Substitutions in an antibody Fv against a death-on-curing toxin

The target is a type II toxin-antitoxin system death-on-curing family toxin from Cytophagales: MITYQEALEIHQTLLEAFGGASGVREEGLLQSALDRPFAGFGESEFYKTPAEKAGAILESVVKNYPFVDGNKRTGYVLMRLLLRQFGADLQATQDEKYDFVISVASGQIAFPKIAAWIQNKLIAKGAR

The starting Fv, with its heavy (HC) and light (LC) chains each numbered sequentially: VH: EVKLLESGPGLVQPSQTLSLTCTVSGFSFKRSGFSWVRQPPGKGLEWIAAIYIEGNTQYNSALKSRLSINRDTSKSQVFLKMNSLQTEDTAIYFCTRTSGATISFYWGPGTMVTVSS VL: DIQMTQSPPSLSASLGDKVTITCQASQDIEKFLAWYQQKPGKAPRQLIRYATVLELGTPSRFSGSGSGRDFSFSISNVASEDIASYYCLQDYLLPTFGAGTKLEIK

Predicted complex (target, then binder):
Amino acid sequence: MITYQEALEIHQTLLEAFGGASGVREEGLLQSALDRPFAGFGESEFYKTPAEKAGAILESVVKNYPFVDGNKRTGYVLMRLLLRQFGADLQATQDEKYDFVISVASGQIAFPKIAAWIQNKLIAKGAR
Amino acid sequence: EVKLLESGPGLVQPSQTLSLTCTVSGFSFKRSGFSWVRQPPGKGLEWIAAIYIEGNTQYNSALKSRLSINRDTSKSQVFLKMNSLQTEDTAIYFCTRTSGATISFYWGPGTMVTVSS
Amino acid sequence: DIQMTQSPPSLSASLGDKVTITCQASQDIEKFLAWYQQKPGKAPRQLIRYATVLELGTPSRFSGSGSGRDFSFSISNVASEDIASYYCLQDYLLPTFGAGTKLEIK
């Protein structure tokens, strides 16, 4: 699970590298985005696979804009960091990454397609 | 408070199998990954194995044929087995939590394993 | 496997100095690099993750920079408690440590 403080630090690092206005626009939306992957009832989680969990955090950050700026870039990085906690990562070109994030942000693809795209690009961390 | 504590045999003979246990408390075991790292006396750190949240594993490529990492979620324990021990396997063995960015700052104190006749 | 070339192997500094340690990766590892401090007889402690992000409790006089293949770790205003060995670790693929840098105070 990615903590609220970790997400802030990642966001600040990305702003320093790529520019943009600092700050969290809505703290509740950020915390909700970070909690969503592990949300559930009792021992039953709503998002059962790493790809579904990763899609949940990406969709929430990219659509709900918890940060003042850099939501797309931060959302993609947080998604990857979550996948890496499962020993996984994504194999995608820069163009595929860009098109995917834009499709999520614009609402062109619904959550099942978000999760399917991630699953299709998923690789084991340390695979060559 | 997060705690990891390694336990092991201390002294073992060459060709024997090493068995190490890491006992974990203070956080959700089932939502965490774990790694083993070793350090020969006077030498640097060497990552050797990881087990991730869903139980999938990775091994140091040079050691892979001799290693097995497993866990028991009901006991909050992580295990390391290493076959065919040699004197070069003498080291402090550390248990640590694996995170998405790196191995985490939660480390056990380590347990010394000496491989000697 | 990814090799991490860490420099220098040892460093001698005066109190108050700024010191810099470097790691070079054998391939692009993006920012999947951490820095560890290990005091004599102790377990390693992660100071920095994701190349530049300070762990909770890491003093602000520590810093990390870089991405891709070339990474730096700096201590400003070196203090006696900074006597330790320092290691980089990449976690882009199978994790590998740099060989370490021993810091001494003269």

All structures and binding effects here are predictions, not measurements, and may be mistaken.

Problem. HC Q58 hydrogen-bonds to the backbone of target K125. How does HC Q58D compare with the starting design?

Solution. Predicted binding is improved, and this variant becomes the current lead. D58 only grazes target K125 and G126, while LC D91 gains a salt bridge to target R84 and LC L94 settles against target G126. An acid may suit the nearby lysine, or the benefit may be indirect.

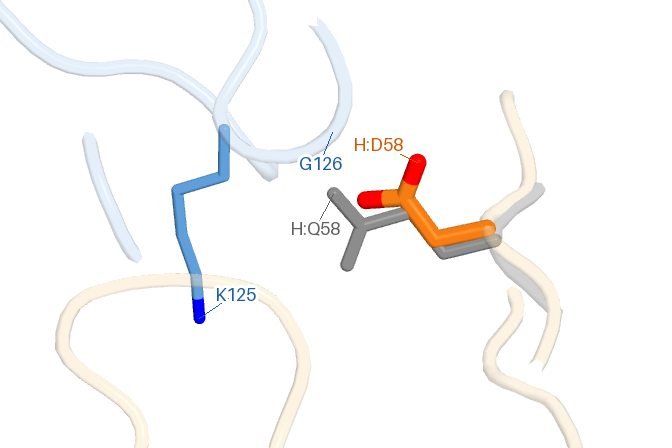
HC Q58D near target K125 and G126, with the old side chain gray, the new one orange and target residues blue. These views use one predicted model apiece and draw its polar contacts as dashes; the description keeps to bonds found in a majority of the models.

Problem. HC R31 in CDR-H1 rests on target F38 and forms a salt bridge with target E45. HC E54 in CDR-H2 lies against target P50 and F86. What do HC R31Y and E54Q do together?

Solution. Predicted affinity increases, and both join the current lead. Y31 keeps the F38 contact and hydrogen-bonds to E45. Q54 keeps its packing and adds a hydrogen bond to the target K48 backbone, though the LC D91 salt bridge disappears. Neutral side chains may suit this partly hydrophobic patch, but neither substitution can be credited alone.

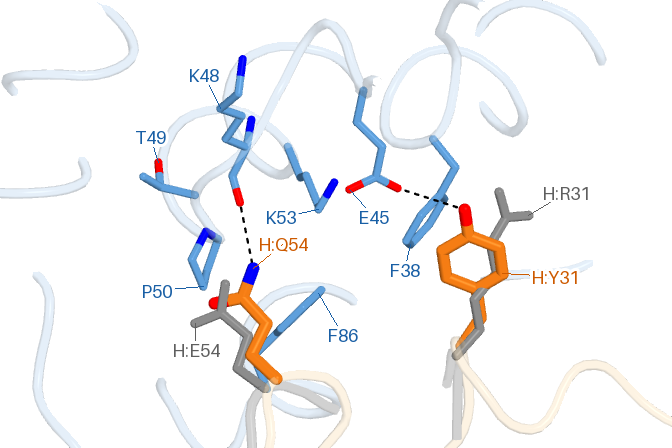
HC R31Y and E54Q with target F38, E45, K48, P50 and F86.

Problem. HC Q54 touches target K48, P50 and F86, and HC T102 in CDR-H3 touches target I10. What follows from HC Q54A with T102G?

Solution. Predicted binding is essentially unchanged, so the current lead stays. A54 retains only F86, G102 makes no lasting contact, and the LC D91 salt bridge returns. The lost contacts seem dispensable.

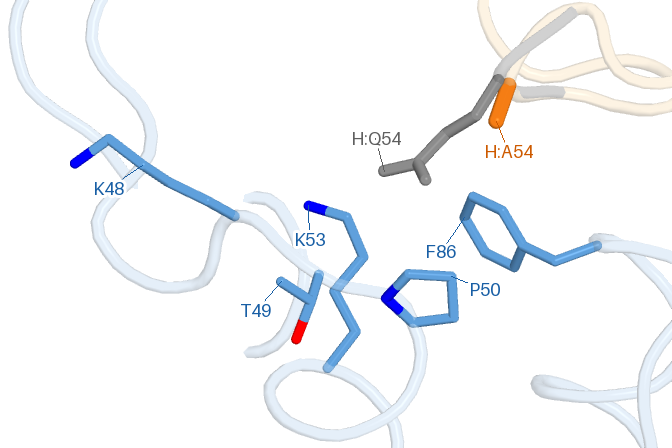
HC Q54A with target K48, P50 and F86.

Problem. LC F32 in CDR-L1 sits against target L81 and R84, and LC L94 in CDR-L3 against target G126. How does LC F32L with L94M fare?

Solution. It scores far below the current lead and is dropped. L32 merely brushes target R80 and R84, and M94 hardly reaches G126. Leucine probably covers this helix less well than a flat ring, though either substitution could be responsible.

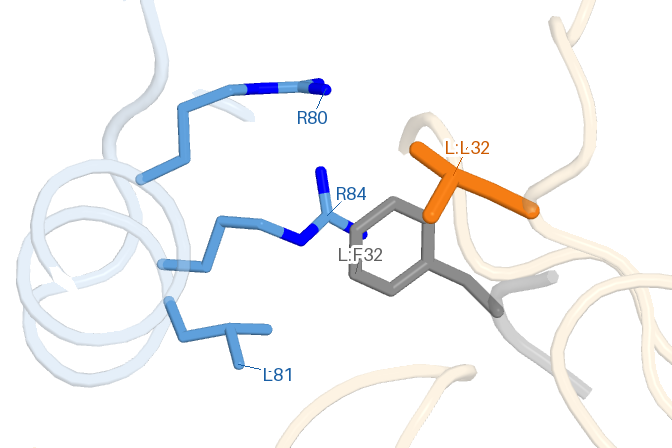
LC F32L with target R80, L81 and R84.

Problem. HC T102 leans on target I10. What does HC T102G do alone?

Solution. The variant scores about level with the current lead and is not kept. Glycine gives up the I10 contact, which apparently contributes little.

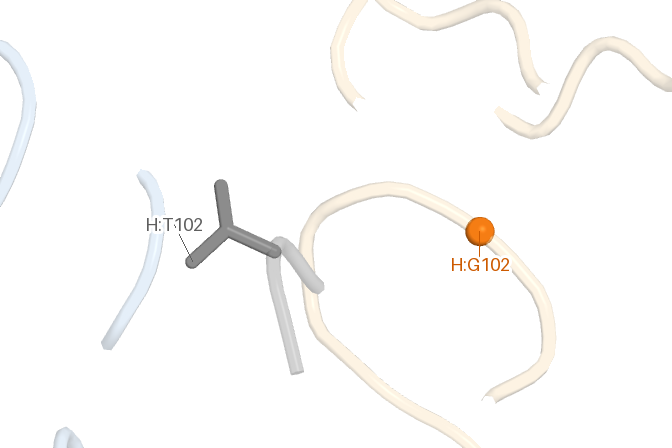
HC T102G, with the old binder overlaid on the new pose and no target residue near enough to draw.

Problem. LC D91 in CDR-L3 makes backbone hydrogen bonds with target R84 and K125. What is the effect of LC D91Q?

Solution. Predicted affinity decreases, and D91 stays. Q91 makes the same bonds, so the contacts do not explain the drop. The longer side chain may fit less comfortably.

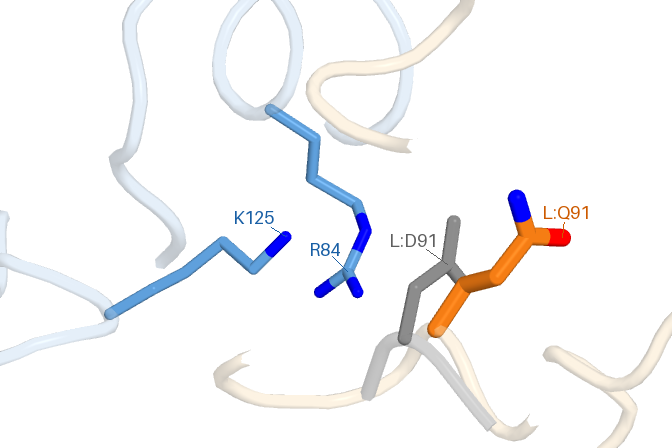
LC D91Q with target R84 and K125.

Problem. HC S99 in CDR-H3 has no stable target contact, while LC F32 covers target L81 and R84. What happens with HC S99R and LC F32P?

Solution. Predicted binding is sharply reduced, and neither is retained. R99 only skims target T3 and E6, and P32 keeps R84 but loses L81. This again suggests that the ring matters, although the added arginine could also be costly.

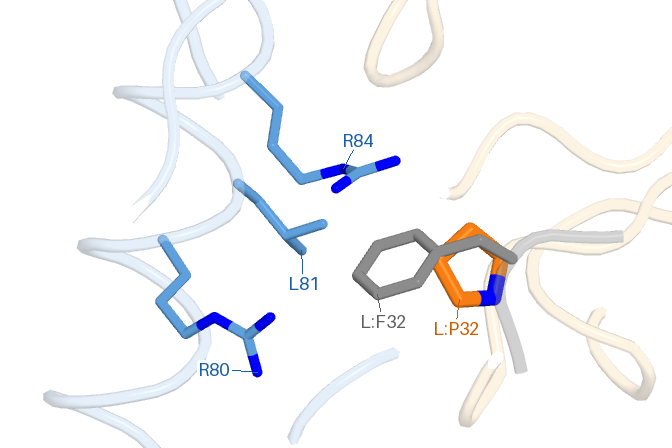
LC F32P with target R80, L81 and R84.

Problem. LC Y92 has a backbone hydrogen bond with target R84, and both hydrogen-bonds to and rests against target R128. HC T102 touches target I10. How does LC Y92D with HC T102G compare?

Solution. It scores below the current lead and is set aside. D92 forms salt bridges with R84 and R128 but gives up the ring's packing and sits near target D89. G102 again loses I10. Since T102G alone is neutral, Y92D is the likely cause, with repulsion and lost packing perhaps outweighing the new bridges.

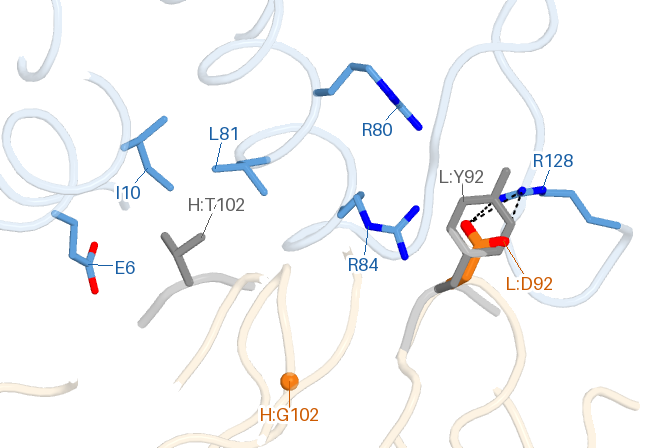
LC Y92D and HC T102G with target I10, R84 and R128.

Problem. HC I103 in CDR-H3 makes no persistent contact, and LC L94 meets target G126. What comes of HC I103L with LC L94P?

Solution. Predicted binding is reduced, so the current lead stands. L103 grazes target L81, P94 grazes target K125, and the binder shifts. The HC gains contacts at target M1 and Q85, while the LC loses them at target E9, I10 and K125. Proline may distort CDR-L3, but its effect is not isolated.

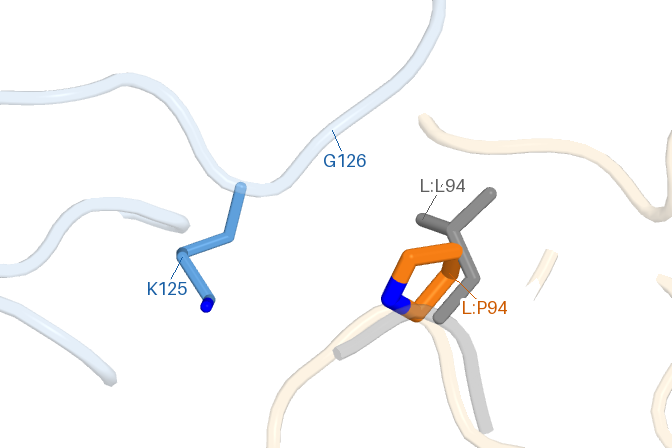
LC L94P with target K125 and G126.

Problem. HC Y52 in CDR-H2 lies across target F86 and G87. What does HC Y52F change?

Solution. Predicted affinity falls, and tyrosine stays. F52 keeps the same packing, so the contacts offer no clear reason. The hydroxyl, which bonds to target K125 in the starting design, may still help.

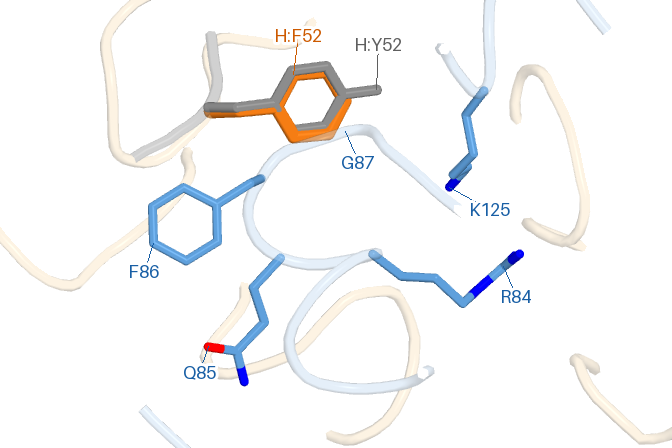
HC Y52F with target F86, G87 and K125.

Problem. LC L94 is in contact with target G126. How does LC L94Y fare?

Solution. This variant scores below the current lead and is discarded. Y94 makes only glancing contact with target K125 and G126, and LC D91 loses its backbone bond with K125. Leucine seems to fit here better than a ring, as it may also do relative to methionine and proline.

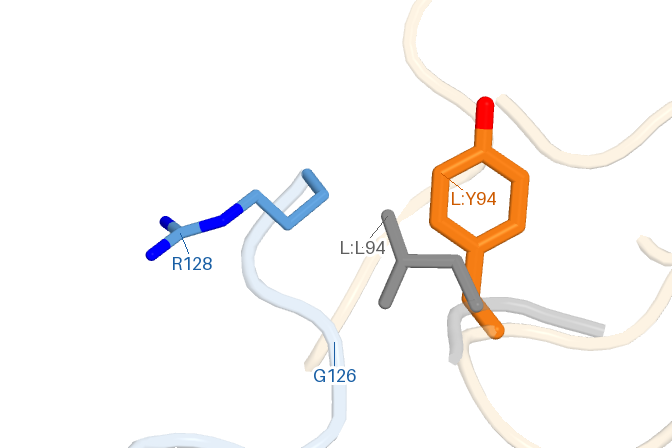
LC L94Y with target G126 and R128.

Problem. HC Y52 covers target F86 and G87. What is the result of HC Y52D?

Solution. Predicted affinity decreases steeply, and the current lead is kept. D52 scarcely reaches target Q85, F86 and G87, the binder moves, and HC N56 loses its hydrogen bond to the F86 backbone. A short, charged side chain probably cannot replace the ring's broad surface.

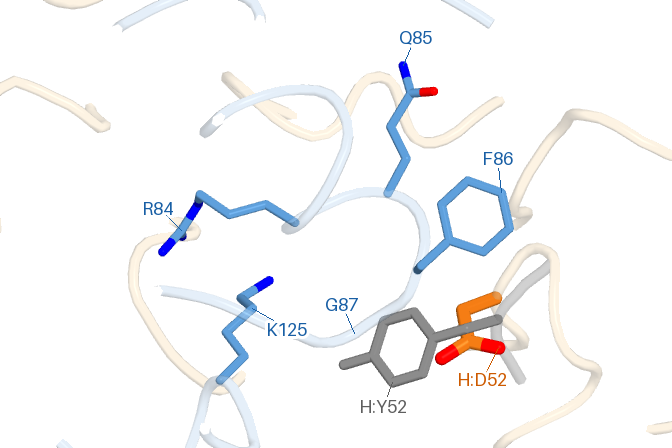
HC Y52D with target Q85, F86 and G87.

Problem. HC Y52 packs against target F86 and G87, and the framework residue LC R49 forms a salt bridge with target E9. What do HC Y52L and LC R49N do?

Solution. Predicted binding is greatly reduced, and both are dropped. L52 just brushes target Q85, F86 and G87, and N49 holds E9 by a hydrogen bond instead. CDR-L3 also loses packing at target G126 and R128. Either substitution could account for the fall.

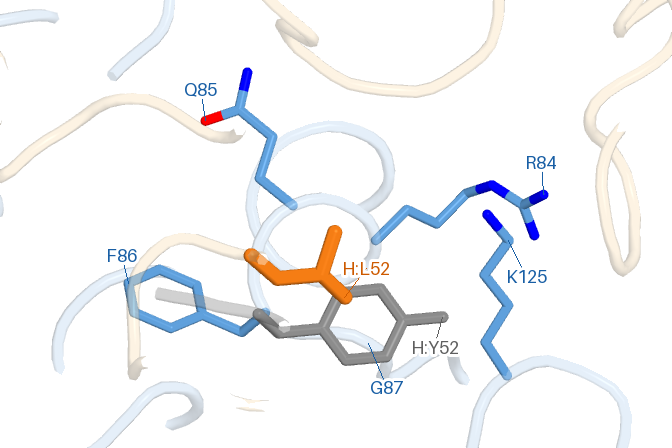
HC Y52L with target Q85, F86 and G87.

Problem. LC K31 in CDR-L1 lightly touches target T13. What if LC K31V accompanies HC Y52L, at the position facing target F86 and G87?

Solution. The variant scores far below the current lead and is not kept. V31 makes no lasting contact, and L52 again hardly meets the target. Y52L is common to both large drops, suggesting that hydrophobicity alone cannot stand in for tyrosine.

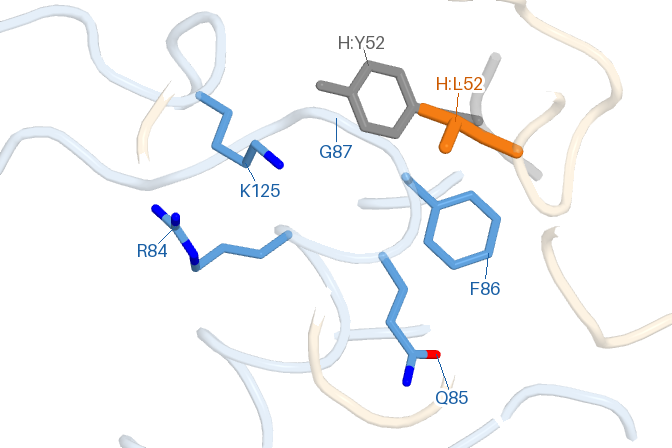
HC Y52L, from the variant with LC K31V, beside target Q85, F86 and G87.

Problem. LC L54 in CDR-L2 has no regular target contact, and LC D91 makes backbone bonds with target R84 and K125. How does LC L54M with D91N compare?

Solution. Predicted binding is about the same, and the current lead remains. M54 grazes target E9, while N91 keeps the backbone bonds and adds a hydrogen bond to K125. Given the result with glutamine, short length may matter more than negative charge at LC 91.

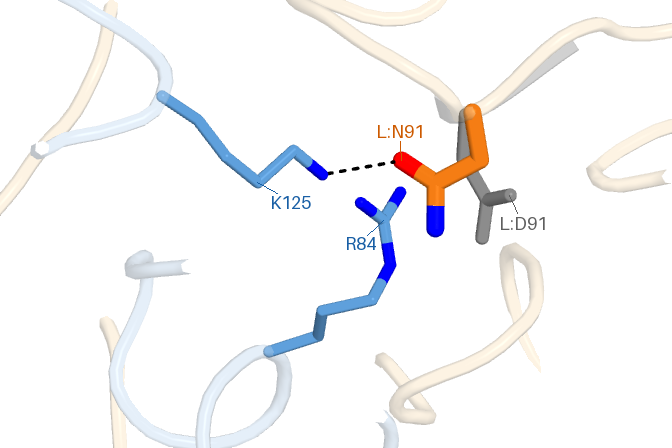
LC D91N with target R84 and K125.

Problem. LC D91 bonds with target R84 and K125, and LC L93 rests on target R128. What follows from LC D91R with L93T?

Solution. Predicted affinity drops markedly, so neither is carried forward. R91 loses the K125 bond and brings a positive charge close to that lysine, and T93 gives up R128. Repulsion and lost packing may both contribute.

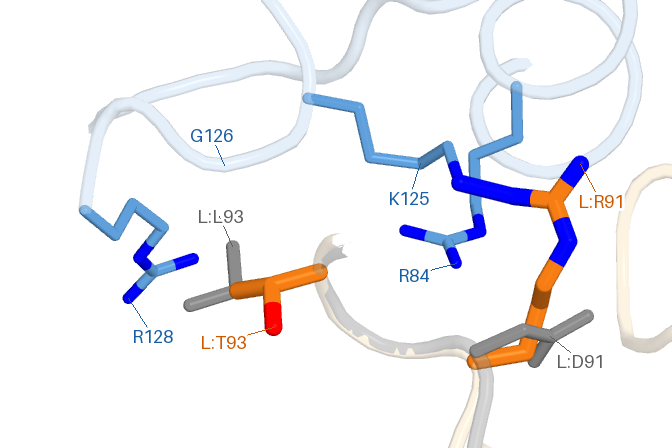
LC D91R and L93T with target R84, K125 and R128.

Problem. HC Q54 bonds to the target K48 backbone and touches target P50 and F86. LC V53 in CDR-L2 touches target E9. What do HC Q54G and LC V53I do?

Solution. The variant scores above the current lead and replaces it. G54 barely meets F86, and I53 still packs against E9. HC I53 gains a backbone-to-backbone hydrogen bond with target Q85, and HC Y31 reaches target M1. Glycine may let CDR-H2 settle closer, or isoleucine may fill more space; their effects are not separated.

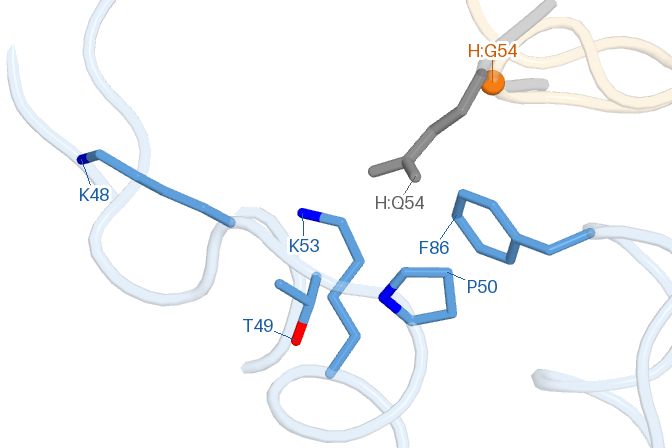
HC Q54G with target K48, P50 and F86.

The best design overall carries HC R31Y, E54G and Q58D with LC V53I. It scores far above the start, and its interface is predicted with confidence: VH: EVKLLESGPGLVQPSQTLSLTCTVSGFSFKYSGFSWVRQPPGKGLEWIAAIYIGGNTDYNSALKSRLSINRDTSKSQVFLKMNSLQTEDTAIYFCTRTSGATISFYWGPGTMVTVSS VL: DIQMTQSPPSLSASLGDKVTITCQASQDIEKFLAWYQQKPGKAPRQLIRYATILELGTPSRFSGSGSGRDFSFSISNVASEDIASYYCLQDYLLPTFGAGTKLEIK

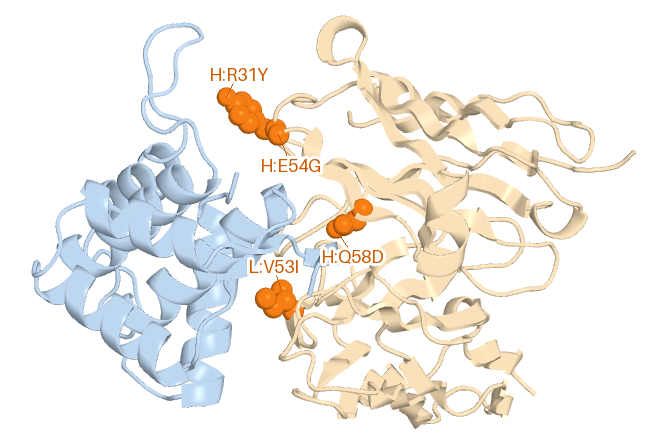
The final complex, with the target pale blue, the binder pale orange and side chains that differ from the start as orange spheres.

The predictions favor aromatic cover of the target's R80 to G87 stretch. The clearest need is tyrosine at HC 52 against target Q85, F86 and G87, flanked by HC I53 and N56. Phenylalanine at LC 32 over target R80, L81 and R84 also appears important, though it is only changed in pairs. Near the target's C-terminus, they favor a short aspartate or asparagine at LC 91, tyrosine at LC 92, leucine at LC 94 and probably LC 93, and aspartate at HC 58.

At the edges, the best design keeps salt bridges from LC E30 to target R80 and from LC R49 to target E9, with LC Y50 on target I10 and T13 and HC Y31 on target M1, F38 and E45. HC 54 and 102 tolerate small residues. The predictions argue against replacing the central tyrosine, lengthening LC 91 or making it positive, putting a ring at LC 94, and placing an acid at LC 92 beside target D89.